User: What surface of the target, cerato-platanin, does this antibody Fv cover?

Target: MKFSILPMIASAMAVSISYDPIYAADLSMGSVACSNGDHGLMAQYPTLGEVPGFPNVGGIPDIAGWDSPSCGTCWKVTIPNGNSIFIRGVDSGRGGFNVNPTAFTKLVGSTEAGRVDNVNYVQVDLSNCINGAN

Starting Fv: VH: QVQLVQSGAEVKKPGASVKVSCKASGYTYKNYFMNWMRQAPGQGLEWMGWIVRKNGRTKYADKFQGRVTFTLDTSISTAYMELSRLRSDDTAVYYCAREENFETGNFYWGQGTLVTVSS VL: DVVMTQSPLSLPVTLGQPASISCRSSQSFDSSKRRKEFHWYLQKPGQSPQLLIYKVSNRFSGVPDRFSGSGSGTDFTLKISRVEAEDVGVYYCMQMLALTYTFGQGTKLEIK

Advisor: The modelled site is mostly loops, with a few helical residues, although the starting Fv has no reliable placement. All structures and outcomes here come from computation, not from measured affinities.

H: and L: mark the binder's heavy and light chains, and target residues have no prefix. Numbering is sequential along each chain. Each variant is compared with the parent, the best design so far.

User: How does L:R35D alter recognition of the target?

Advisor: Predicted recognition worsens. This reverses a charge in CDR-L1, but neither version docks reliably, so contacts cannot say why.

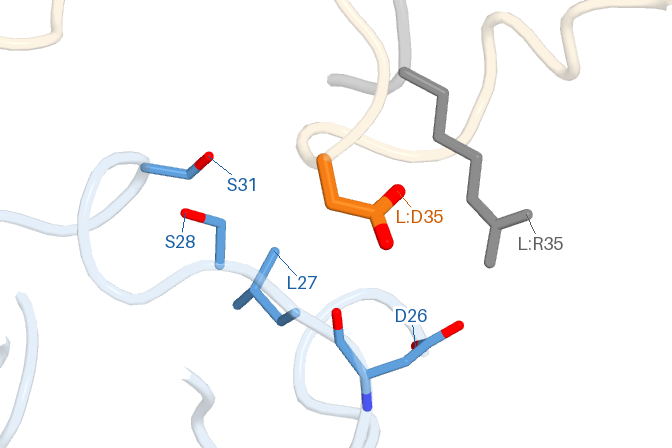
L:R35D near target Asp26, Leu27, Ser28 and Ser31, with the old side chain in gray (overlaid on the new pose), the new in orange and target residues in blue. These views use one predicted model apiece and draw its polar contacts as dashes; the text goes by what most predictions agree on, which may be fewer bonds.

User: Is H:R57V likely to hurt the interaction?

Advisor: Yes, it is predicted to hurt. A short, branched hydrophobe replaces a long, positive side chain in CDR-H2. Both placements are uncertain, leaving the cause open.

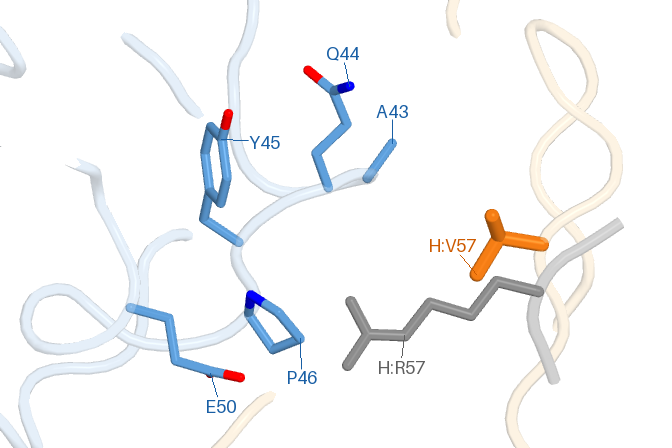
H:R57V near target Gln44, Pro46 and Glu50.

User: Can I order L:L99Q without losing binding?

Advisor: No, binding is expected to drop. Glutamine makes this CDR-L3 position polar, but there is still no trustworthy interface to interpret.

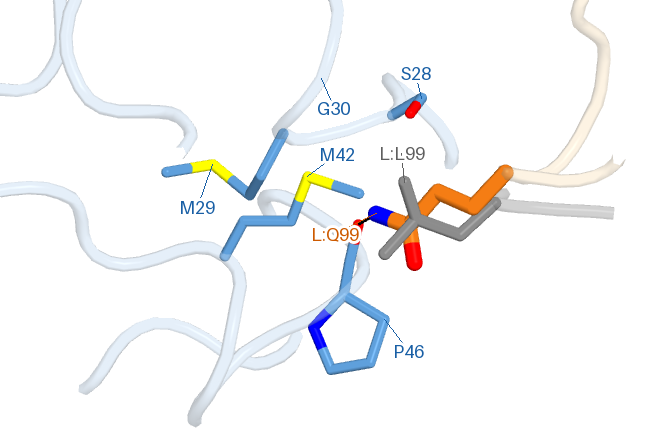
L:L99Q near target Gly30, Met42 and Pro46.

User: How does H:K54L change recognition?

Advisor: Predicted recognition improves. The Fv now adopts a credible pose, with H:Leu54 in CDR-H2 resting against target Ala43. A nonpolar side chain plausibly suits alanine's methyl group better than charged lysine does. This variant becomes the parent.

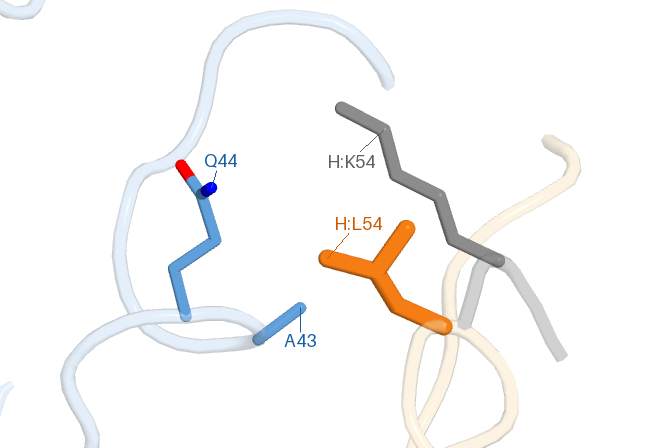
H:K54L beside target Ala43 and Gln44.

User: Would H:R57K harm the interaction?

Advisor: Yes, the modelled interaction suffers. Lysine keeps arginine's packing against target Pro46 and its salt bridge to Glu50, but H:Tyr29 loses its hydrogen bond and packing with Asn36. Positive charge alone seems insufficient, and arginine's shape may help seat the binder.

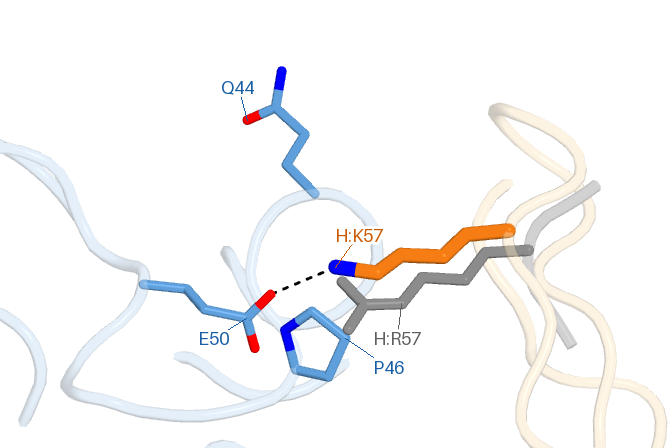
H:R57K beside target Gln44, Pro46 and Glu50.

User: Can I make H:N101D and keep binding?

Advisor: No, predicted binding falls sharply. H:Asn101 in CDR-H3 lies against target Trp66, and with aspartate the Fv has no dependable pose. The two side chains are similar in size, suggesting that negative charge is unwelcome beside this aromatic ring.

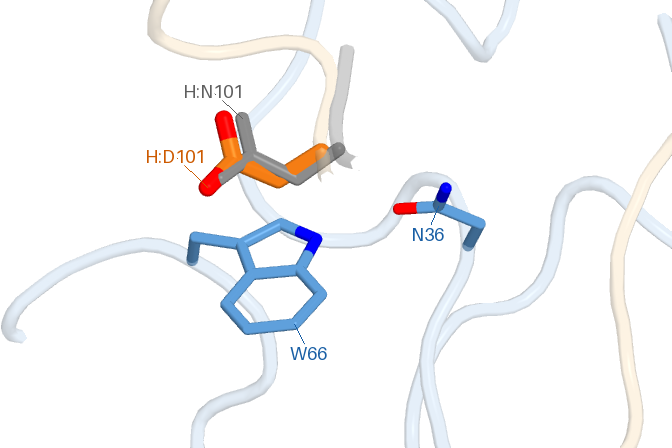
H:N101D beside target Asn36 and Trp66.

User: What does H:F102W do to recognition?

Advisor: Computed recognition worsens. Both rings at this CDR-H3 position touch target Gly30, Ser35, Asn36 and Met42. The variant even adds packing of H:Trp50 against Pro46 and L:Arg34 against Ile22. The contacts don't explain the decline, though the larger indole may fit less comfortably.

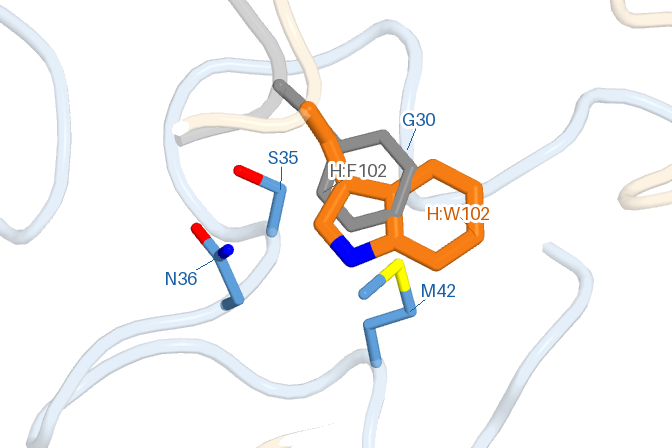
H:F102W among target Gly30, Ser35, Asn36 and Met42.

User: Is L:S32Q likely to weaken the interaction?

Advisor: No, it is predicted to stay about the same. In CDR-L1, serine contacts target Pro21 and forms a backbone-to-backbone hydrogen bond with Ile22, whereas glutamine only grazes Asp20, Pro21 and Ile22. Serine's contacts appear dispensable, but the parent stays.

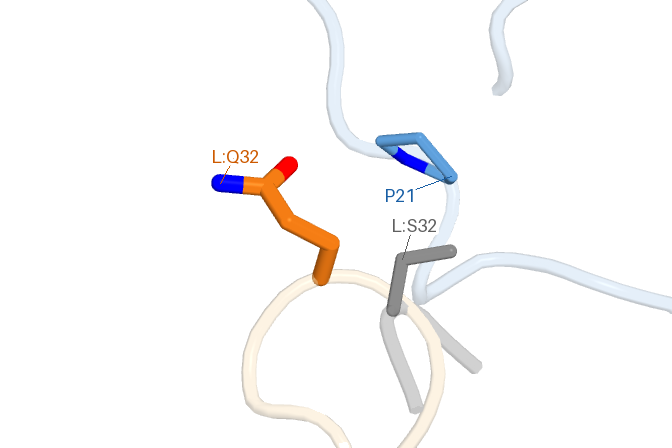
L:S32Q beside target Pro21.

User: Can I order L:L99Y without risking binding?

Advisor: No, expected binding drops steeply. In the parent, leucine nestles against target Met42 and Pro46, while tyrosine leaves the Fv without a convincing placement. This nonpolar patch may not accommodate a larger, hydroxyl-bearing ring. Glutamine's earlier setback also fits a preference for leucine.

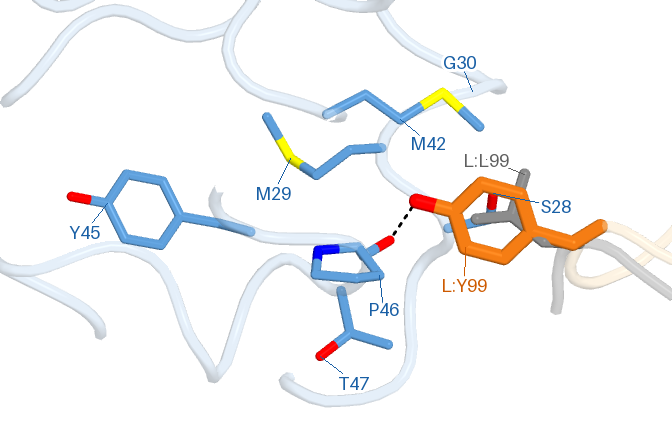
L:L99Y near target Gly30, Met42, Tyr45 and Pro46.

User: How does H:F102Y affect recognition?

Advisor: Modelled recognition improves. Tyrosine retains packing against target Gly30 and Met42, gives up phenylalanine's packing against Ser35 and Asn36, and hydrogen-bonds to Asn36 through its own backbone. Elsewhere, H:Tyr29 leaves Trp66, and L:Arg35 loses a hydrogen bond to the Ser31 backbone.

The new bond does not use the added hydroxyl, so the benefit may come from how the loop settles. This substitution is carried forward.

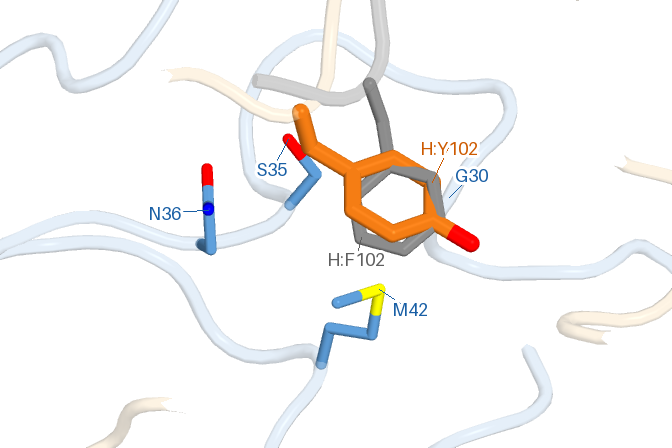
H:F102Y among target Gly30, Ser35, Asn36 and Met42.

User: Would H:N101D hurt on this parent?

Advisor: Yes, it is predicted to hurt. Asparagine now both touches target Trp66 and hydrogen-bonds to it, while aspartate keeps only the packing. A carboxylate is costly to shield from water without a polar partner, which may explain the loss.

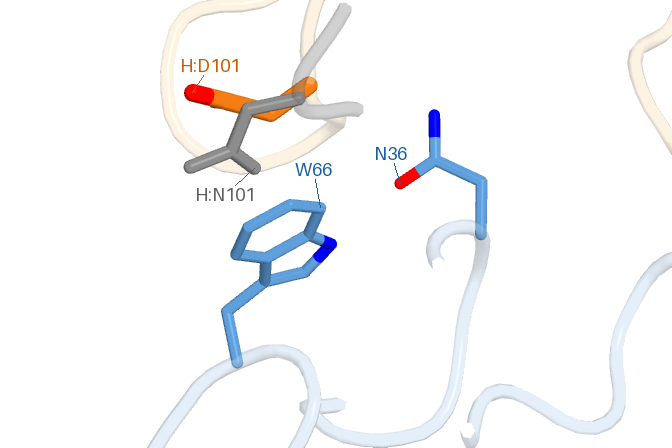
H:N101D beside target Asn36 and Trp66.

User: Can I introduce L:E37L without losing binding?

Advisor: Yes, binding is expected to hold roughly steady. In CDR-L1, glutamate's hydrogen bond to target Ser31 gives way to leucine packing against the same residue. The trade appears even, and the parent keeps glutamate.

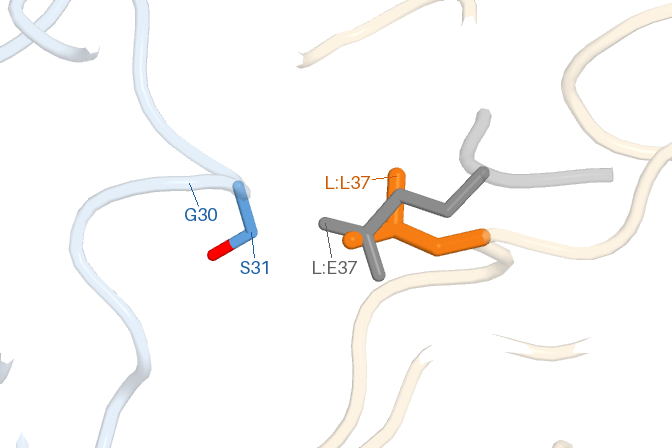
L:E37L beside target Gly30 and Ser31.

User: How does H:N101P alter recognition?

Advisor: Predicted recognition worsens. Proline still touches target Trp66 but loses the hydrogen bond. H:Tyr102 gains contact with Trp66 and loses Met42, H:Trp50 meets Pro46, and the H:Lys30 backbone bonds to Asp38. Those gains apparently cannot offset the missing amide or proline's constraint on the loop.

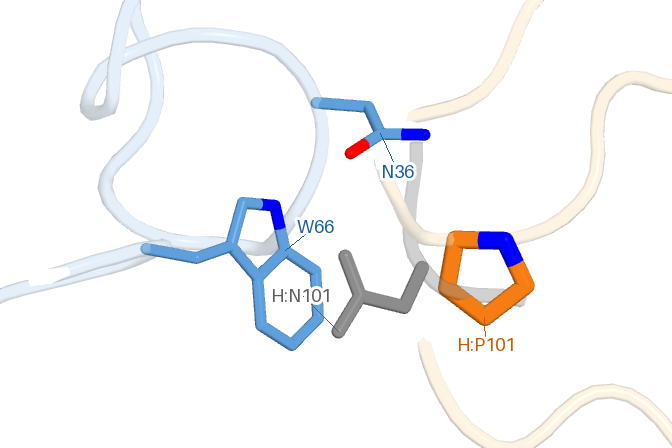
H:N101P beside target Asn36 and Trp66.

User: Is H:R57I likely to damage the interaction?

Advisor: Yes, the predicted damage is severe. Arginine lies along target Pro46 and pairs with Glu50, whereas the isoleucine variant cannot be placed reliably. Like valine, isoleucine lacks both reach and charge, which may explain why it costs more than lysine does.

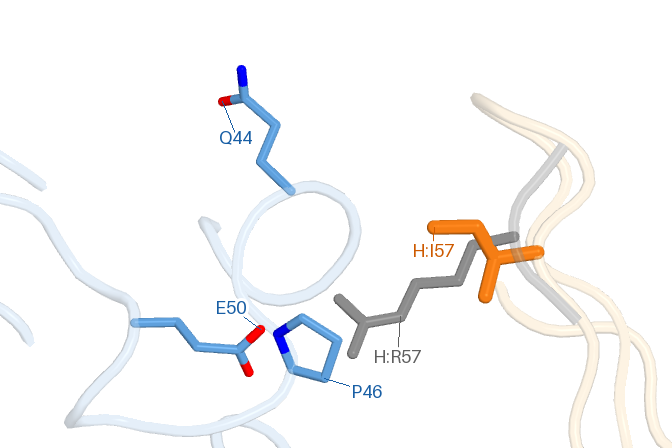
H:R57I near target Gln44, Pro46 and Glu50.

User: Can I order L:R35Y without sacrificing binding?

Advisor: Yes, predicted binding improves greatly. Neither the parent's arginine nor the tyrosine holds a lasting contact with the target, but nearby L:Lys33 gains packing against Tyr23, and L:Glu37 against Gly30.

The effect looks indirect, perhaps through the shape of CDR-L1. Removing positive charge is unlikely to be the whole explanation, since aspartate here sets the starting design back. This variant becomes the parent.

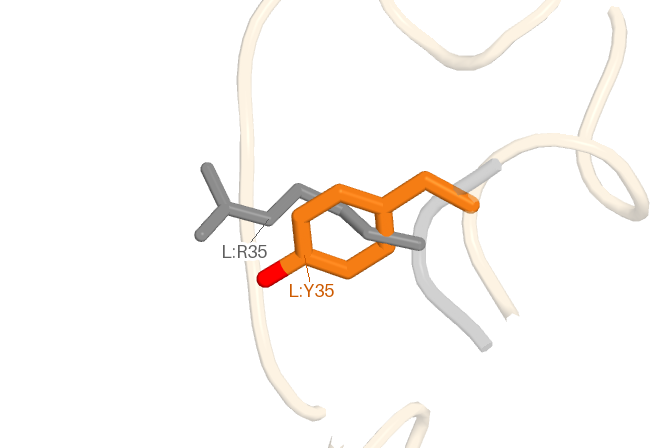
L:R35Y, with no target residue close enough to draw.

User: With that parent, how does H:N101D affect recognition?

Advisor: Computed recognition worsens greatly. Aspartate again stays against target Trp66 without the hydrogen bond. H:Tyr29 takes over from H:Tyr32 against Asn36 and Gly37, also bonding to Asn36, while L:Glu37 loses its Gly30 contact. The disturbance seems to spread to other loops.

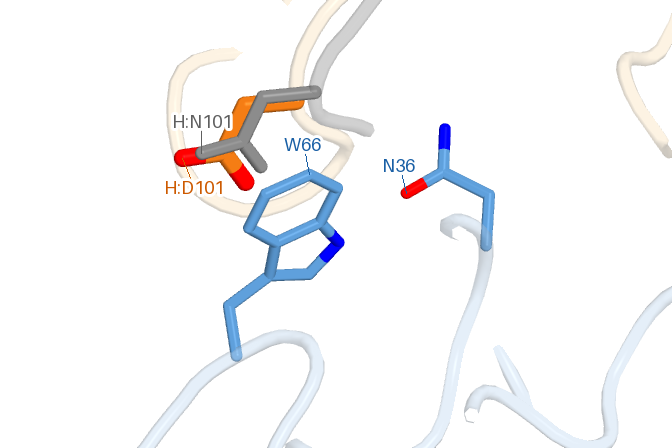
H:N101D beside target Asn36 and Trp66.

User: Which design is best overall?

Advisor: The predictions favor H:K54L/H:F102Y/L:R35Y, which is far ahead of the start and has a confidently modelled interface.

Its sequence: VH: QVQLVQSGAEVKKPGASVKVSCKASGYTYKNYFMNWMRQAPGQGLEWMGWIVRLNGRTKYADKFQGRVTFTLDTSISTAYMELSRLRSDDTAVYYCAREENYETGNFYWGQGTLVTVSS VL: DVVMTQSPLSLPVTLGQPASISCRSSQSFDSSKRYKEFHWYLQKPGQSPQLLIYKVSNRFSGVPDRFSGSGSGTDFTLKISRVEAEDVGVYYCMQMLALTYTFGQGTKLEIK

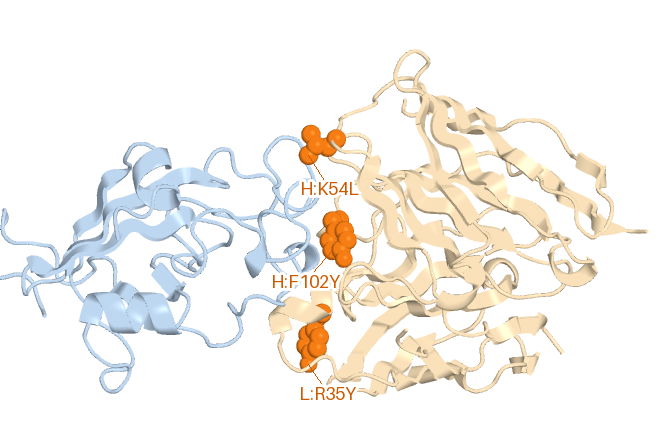
The final complex, with the target in pale blue, the binder in pale orange and side chains that differ from the start as orange spheres.

User: What does this target want from a binder?

Advisor: The predictions favor nonpolar packing around target Met42, Ala43 and Pro46, supplied by H:Leu54, L:Leu99, H:Phe33 and H:Val52, with H:Arg57 reaching Glu50. In CDR-H3, they prefer the neutral amide of H:Asn101 against Trp66, and the ring of H:Tyr102 among Gly30, Ser35, Asn36 and Met42.

In CDR-L1, L:Tyr35 appears to help indirectly, while L:Ser32 tolerates glutamine and L:Glu37 tolerates leucine. Modelled polar links also run from H:Tyr27 and H:Asn31 to Asp38, and from L:Lys33 to Tyr23 and Asp91, though no substitution tests them.

The predictions disfavor replacing H:Asn101 with aspartate or proline, H:Arg57 with lysine or a branched hydrophobe, and L:Leu99 with glutamine or tyrosine, as well as placing tryptophan at H:102 or aspartate at L:35.